A minibinder against an FCD domain-containing protein from Microbacteriaceae

A methionine sat on a helical face of this Microbacteriaceae FCD domain-containing protein, its nonpolar side chain flanked by arginines. Nearby lay a leucine among acidic residues and a short loop bordered by alanines.

Target sequence: MSAEADPLVFAREALVASSRFAIRDLGVHYAALTMAGTRLAARRAALSEVAAIRIRLAKLDTAVGQKPGASELSAWRQTMDDLQLELVALSQSARLTRDQMRLQAEFSPLLRLIDVDAGTRSRHRELFGSVLDAVEAGDEDAAGAATERLVGDAIDALDALRLQADDF

Starting minibinder, 79 residues: MTDEEIVDRIIDYAIEFLKDNPGVTKHQLSIYSRAILREAINPDDPEYKPISERLNRRFDAQIDDAMEEVKKKKKKKKK

Co-folded model of the target and the binder:
Amino acid sequence: MSAEADPLVFAREALVASSRFAIRDLGVHYAALTMAGTRLAARRAALSEVAAIRIRLAKLDTAVGQKPGASELSAWRQTMDDLQLELVALSQSARLTRDQMRLQAEFSPLLRLIDVDAGTRSRHRELFGSVLDAVEAGDEDAAGAATERLVGDAIDALDALRLQADDF
Amino acid sequence: MTDEEIVDRIIDYAIEFLKDNPGVTKHQLSIYSRAILREAINPDDPEYKPISERLNRRFDAQIDDAMEEVKKKKKKKKK
């Protein structure tokens, strides 16, 4: 291990060390917190604030090529995380925002393992767009449901990847 | 509580979070700082905009130095 560890190597080691229950438990906590944030954002956010997030999301679509390098994938994940955090901040709850930052710091290294797949990136961008649609419409229940679908898809992908690693 | 005291407390919260979470980005900290302000002061309040601008200036002045300090300590601990 040199002075700078490859982030994907670190995330893969964490994934291999994790039980299926541990990954799902983290996902339950992440989903519950994010759902609370997006439900409140649907009630409290100004439409212009949601539109700003959507504009930045649209730019992600063109930023990453077919065979992205590690730096490009890292920037993609950082932007997705920042947009999610900005949306939770529109809940106007500093505590939810703080706790979202903590969970993102724990979850994001694992998410980088599934971000290598272009289909997964496209699907997650689309699912986050559905969360924005619900928030823009002021629909708390739809915002919660869309958030649950986004997080659940990510957890399913991580669980599938973990099962492949366990075969070794 | 004066505007300056409000801003001081918000910056303290951001730096406290940074010290416990050294991988957090400046952008994420700015989001957190604004969330604290919006919780404390209604955005429709005439006082909000001046305090928000003061917070932005103080954040820009102080957070880079705080982040460098945390990075420096992380580097020492790694050795």

The structures and every effect on binding described here were computed, not measured.

At the start, Phe17 on binder helix 1 and Tyr32 on helix 2 both rested against that methionine, target Met101. Helix 2 supplied the rest of the interface through His27, Gln28, Ile31, Ala35, Ile36 and Arg38. Each candidate was made from, and compared with, the best design so far, called the template.

1. I31F left the binder's predicted hold on the target far looser than the template's. Binder Ile31, on helix 2, had nestled against target Leu85 and Glu86, whereas the phenylalanine candidate could not be placed reliably. Both side chains are hydrophobic, so the ring's size or shape was probably at fault.

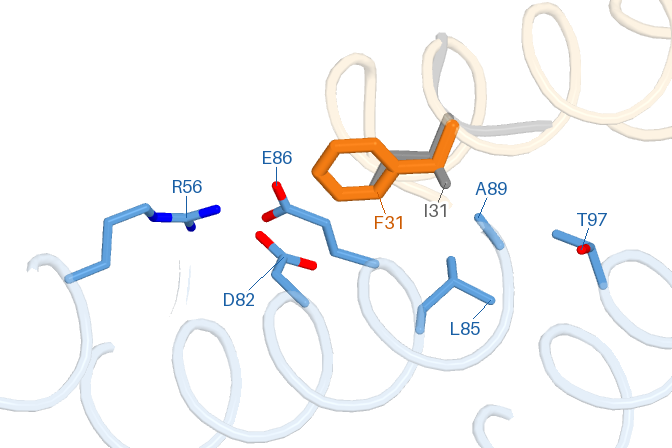
I31F near target Leu85 and Glu86, with the old side chain gray, the new one orange and target residues blue. The close-ups each come from a single predicted structure, whose polar contacts are dashed; the discussion ignores those that don't recur across predictions.

2. Carrying H27Y+I31L+Y32H+R38E, the modelled complex appeared less stable than the template. Binder Tyr27 gained hydrogen bonds to target Arg56 and Glu86, while Leu31 and His32 kept their predecessors' partners. Reversing the charge at binder position 38 removed a salt bridge to target Glu49, a plausible cost, though not separable from the other swaps.

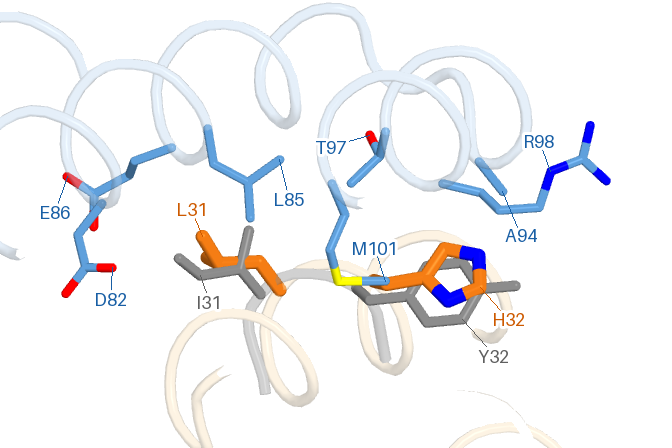
Y32H and I31L beside target Leu85, Glu86, Thr97, Arg98 and Met101.

3. Predicted engagement of the target by the I31Y+A35Y candidate waned sharply. Binder Ile31 had lain against target Leu85 and Glu86, and binder Ala35, a helical turn along, against target Thr97. With tyrosines at both positions no trustworthy pose emerged, suggesting too much bulk on this face of the helix.

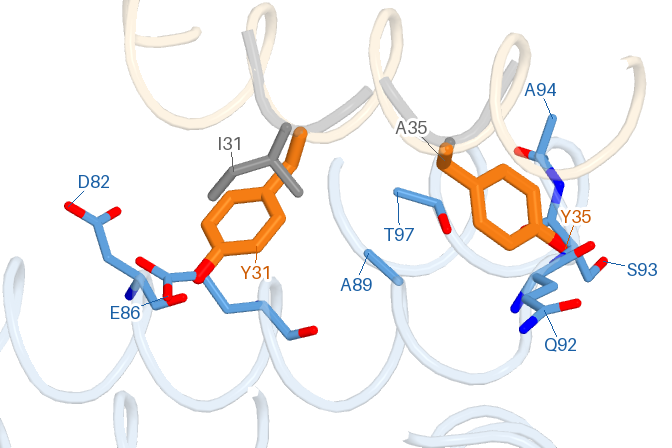
A35Y and I31Y laid onto the template's pose, near target Glu86, Ala89 and Thr97.

4. The computed verdict on Y32K was greatly reduced binding. Binder Tyr32 had covered target Arg98 and Met101, and the lysine candidate found no convincing position. Lysine offers the methionine no flat ring and would bring positive charge near the arginine, either of which may have hurt.

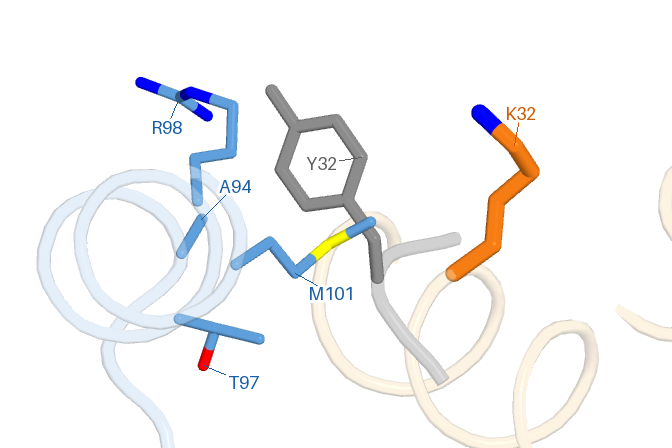
Y32K with target Ala94, Thr97, Arg98 and Met101.

5. Q28F+I31H+Y32P+K78E loosened the predicted hold drastically. Binder Gln28 had hydrogen-bonded to target Asp82, which a phenylalanine side chain cannot do, while binder Lys78 had only grazed target Glu4. Proline at binder position 32 removed the ring and probably strained helix 2. The docking became uncertain, and blame could not be apportioned.

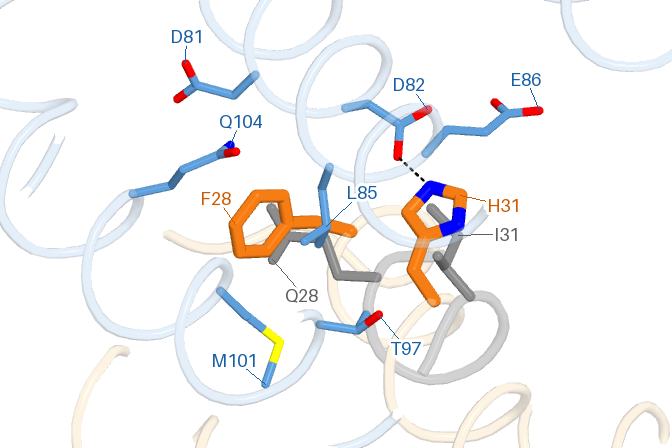
Q28F and I31H near target Asp82, Leu85 and Glu86.

6. With E39Y+K78Q, the computed complex looked much less stable than the template. Binder Glu39 had merely brushed target Gln92 and Ala94, as binder Lys78 on helix 3 had brushed target Glu4, yet the candidate had no dependable pose. Such faint contacts did not explain so large a loss.

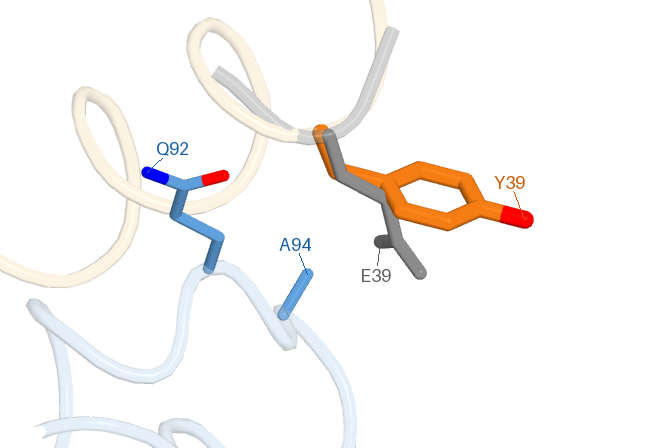
E39Y beside target Gln92 and Ala94.

7. Modelled engagement by the D3P candidate intensified, and it became the template. Neither aspartate nor proline at binder position 3 kept steady contact with the target, so the interface offered no explanation. Proline often suits the first turn of a helix and may have steadied the start of helix 1.

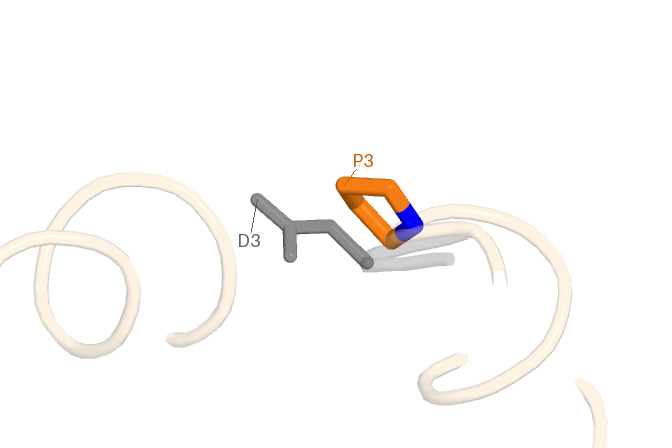
D3P on the binder, with no target residue close enough to be drawn.

8. For Q28P+I31R+A35S+E39N, the prediction was severely reduced binding. The swaps altered the binder residues that had met target Asp82, Leu85, Glu86 and Thr97, and no credible arrangement remained. A proline within helix 2 and a charge facing the target leucine were both suspects, neither tested alone.

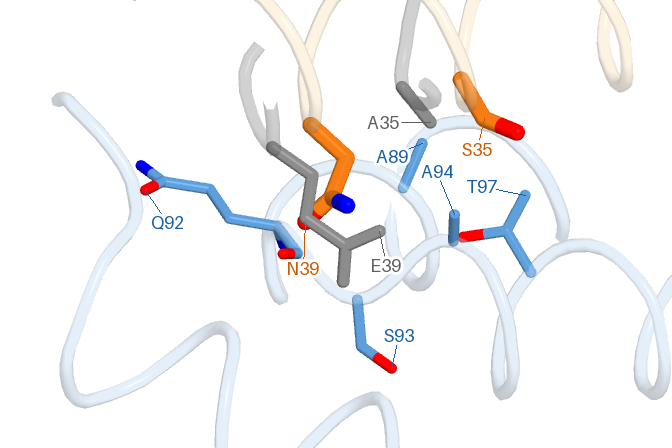
E39N and A35S near target Gln92, Ser93, Ala94 and Thr97.

9. N21Q left the expected hold about as it was, and the swap was set aside. Binder Asn21, in the loop after helix 1, had skimmed target Arg102, and the longer glutamine also reached target Ala105, just as lightly. A salt bridge appeared between binder Asp20 and target Arg102 without evident benefit.

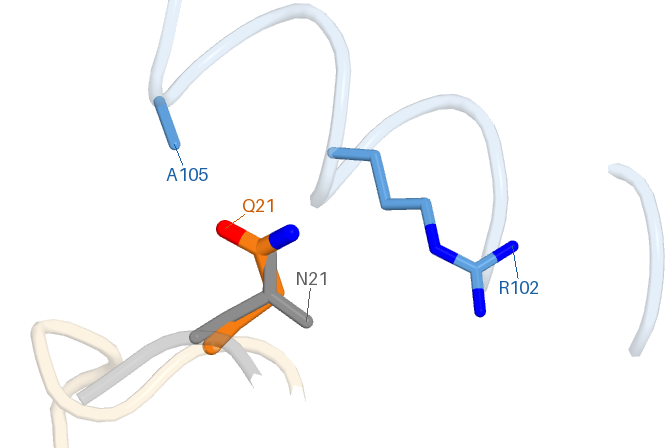
N21Q with target Arg102 and Ala105.

10. Carrying Y32F, the modelled complex appeared far less stable than the template. Binder Phe32 lay against target Arg98 and Met101 just as the tyrosine had, so the contacts did not account for the drop. Only the hydroxyl was missing, which implied that it mattered even without an identified hydrogen bond to the target.

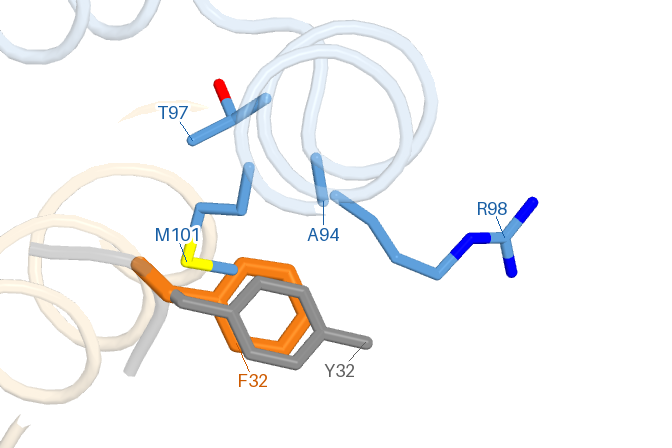
Y32F among target Ala94, Thr97, Arg98 and Met101.

11. Computed engagement by the D20E candidate persisted essentially unchanged, and the template stayed. Binder Asp20, on helix 1, had no lasting target contact, whereas glutamate, a methylene longer, formed salt bridges with target Arg98 and Arg102. Surface ion pairs often barely repay the cost of shedding water, which may have applied here.

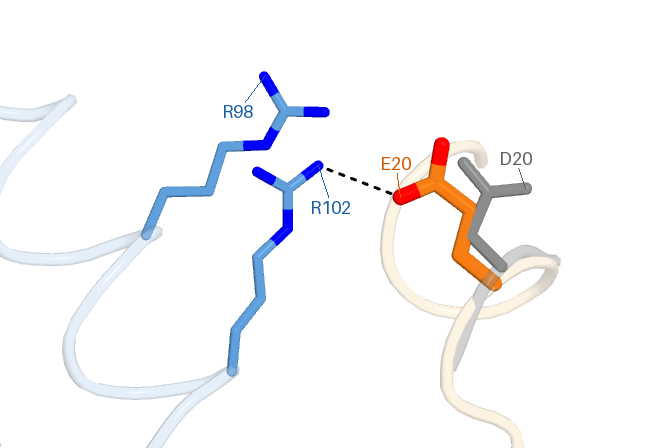
D20E with target Arg98 and Arg102.

12. The verdict on D20E+A35V was improved predicted binding, and both swaps joined D3P in the template. Where binder Ala35 had touched only target Thr97, valine also met Ala89, Gln92, Ser93 and Ala94. Binder Glu20 paired with target Arg102, and binder Glu39 gained a hydrogen bond to the backbone of target Ala94. Since D20E alone had been neutral, the gain most likely came from valine filling the space beside the target loop.

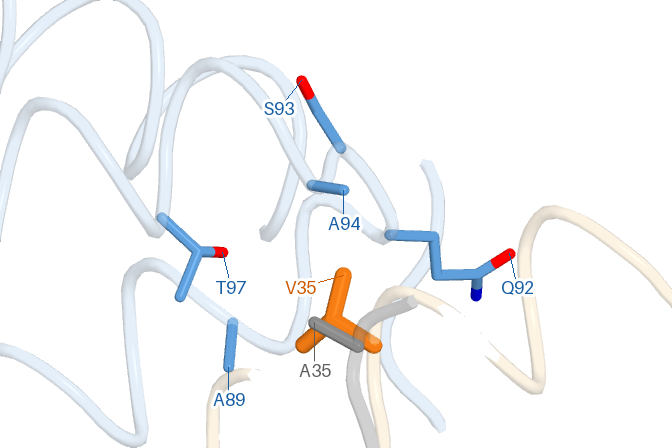
A35V with target Ala89, Gln92, Ser93, Ala94 and Thr97.

13. H27Q+R38H left the modelled grip looser than the template's. Binder His27 had leaned on target Asp82 and hydrogen-bonded to target Glu86, but glutamine made only glancing contact with target Arg56 and Asp82. Binder His38 still touched target Gln92 but, being shorter than arginine and mostly uncharged, lacked the salt bridge to target Glu49. Either polar loss could have been responsible.

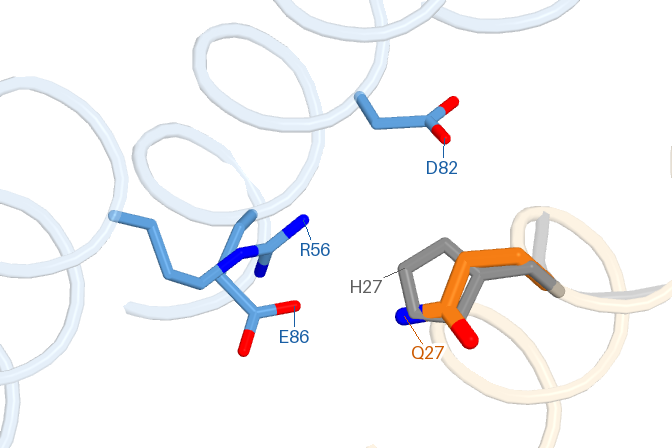
H27Q near target Arg56, Asp82 and Glu86.

14. With I31H+E39W, the predicted complex seemed much less stable. Binder His31 kept the isoleucine's neighbours and hydrogen-bonded to target Glu86, while binder Trp39 traded the backbone hydrogen bond for packing against target Ala89, Ala94 and Thr97. The pose shifted, however, and binder His27, Gln28 and Tyr32 lost their respective links to target Glu86, Leu85 and Ala94. The new contacts apparently did not make up for the disturbed fit.

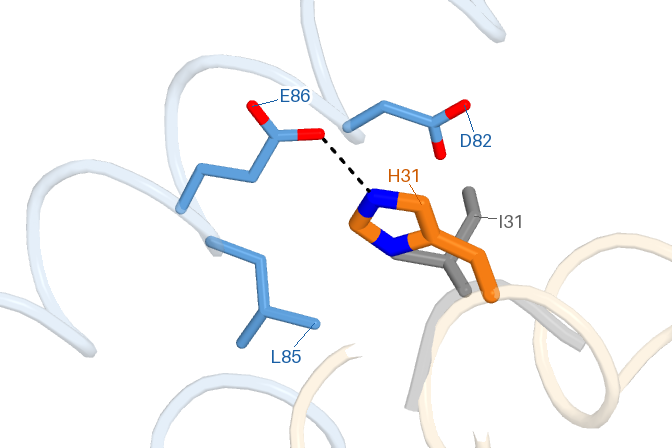
I31H near target Asp82, Leu85 and Glu86, with the old binder laid onto the new pose.

15. Expected engagement by the F17Y+Q28W+R38F+E39Y candidate fell steeply. Binder Phe17 had rested on target Arg98, Met101 and Arg102, and the other swaps put aromatic rings in place of the polar partners of target Asp82, Glu49 and the Ala94 backbone. No reliable pose survived, perhaps through crowding as well as lost pairing.

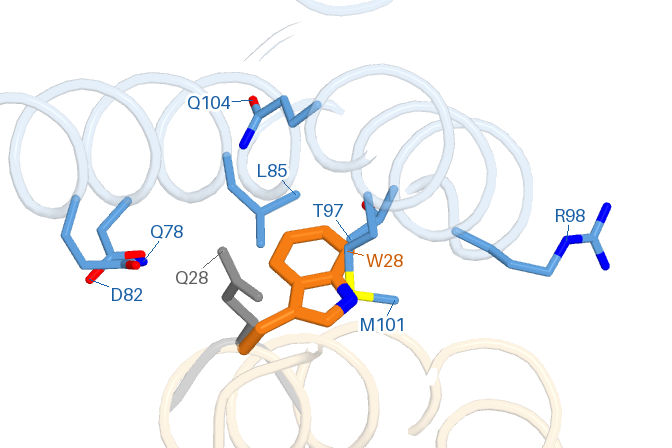
Q28W laid onto the template's pose, near target Asp82, Leu85 and Met101.

16. The computed verdict on N21Q+H27Y+A61I+Q62R was improved binding, and all four swaps entered the template. Binder Tyr27 kept the histidine's contacts with target Asp82 and Glu86 and added a hydrogen bond to target Arg56, as suits a longer side chain whose hydroxyl can both donate and accept. On the binder, Gln21 remained peripheral, and Ile61 and Arg62 on helix 3 made no steady target contact. Tyrosine was a plausible contributor, but no candidate isolated it.

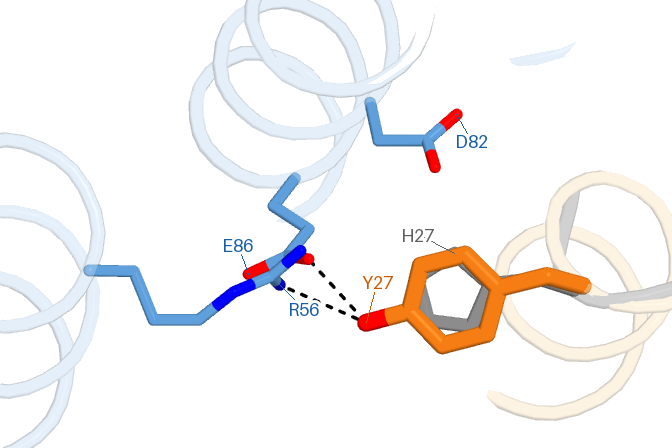
H27Y with target Arg56, Asp82 and Glu86.

17. F17Y+E20M+V35P+E39Y left the predicted hold far weaker. The binder gave up the carboxylates that had engaged target Arg102 and the Ala94 backbone, along with the valine beside the target loop, and could no longer be positioned with confidence. Proline may have distorted helix 2, while the effect of tyrosine at binder position 17 remained unresolved.

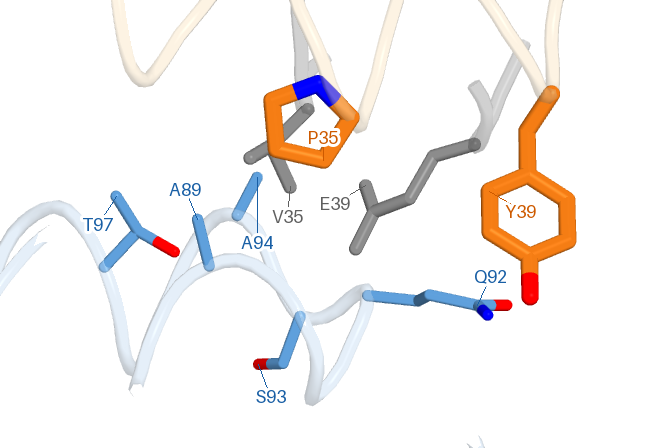
V35P and E39Y laid onto the template's pose, near target Ala89, Gln92 and Ala94.

18. Carrying I31V, the modelled complex appeared about as stable as the template, which was retained. Binder Val31 still met target Leu85 but, a carbon shorter than isoleucine, no longer reached target Glu86. Compact aliphatic packing against the leucine therefore seemed the more important job of this position.

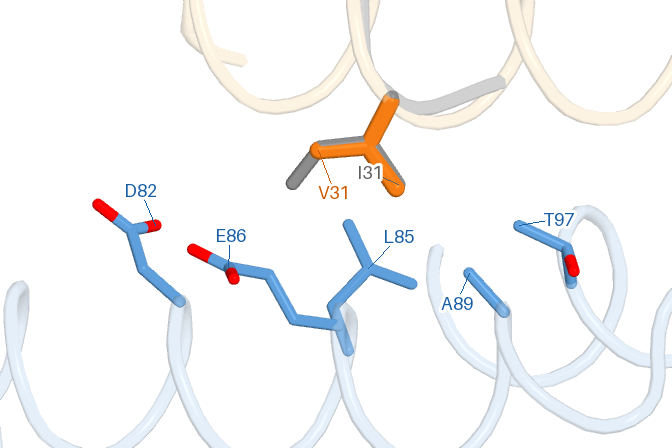
I31V near target Leu85, Glu86 and Ala89.

The best design overall was candidate 16, which carried D3P+D20E+N21Q+H27Y+A35V+A61I+Q62R. It was predicted to bind far better than the start, with a confidently modelled interface.

Final sequence: MTPEEIVDRIIDYAIEFLKEQPGVTKYQLSIYSRVILREAINPDDPEYKPISERLNRRFDIRIDDAMEEVKKKKKKKKK

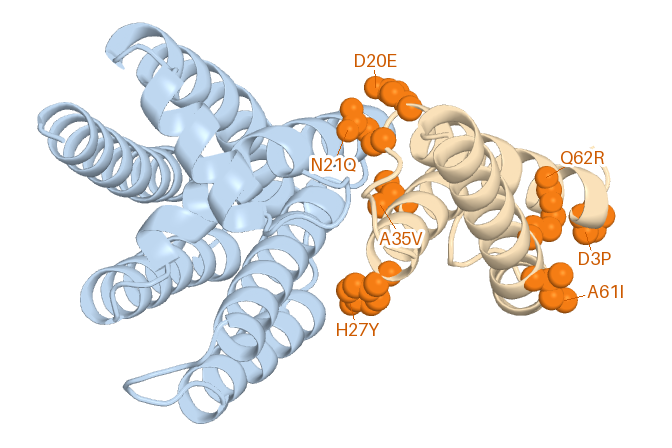
The whole final complex, with the target pale blue, the binder pale orange and side chains that differ from the start as orange spheres.

Against this target, the predictions favored a closely fitted nonpolar centre on binder helix 2. That meant isoleucine or valine at position 31 against target Leu85, and valine at 35 beside the target's Gln92 and Ser93 loop. Position 32 called for tyrosine over target Arg98 and Met101, where even phenylalanine was a poor substitute. Binder Phe17 shared that patch, though it was never varied alone.

Around this centre, the best-ranked models had matched polar partners: binder Tyr27 for target Arg56 and Glu86, binder Gln28 for target Asp82, binder Arg38 for target Glu49, and binder Glu39 for the target's Ala94 backbone. Support for these came only from combined swaps. Binder Glu20 reached target Arg102 but added little by itself, whereas proline at binder position 3 helped from outside the interface. The predictions argued against rings at binder position 31 and, less directly, against prolines within helix 2 or bulky aromatics at positions 28, 35, 38 and 39.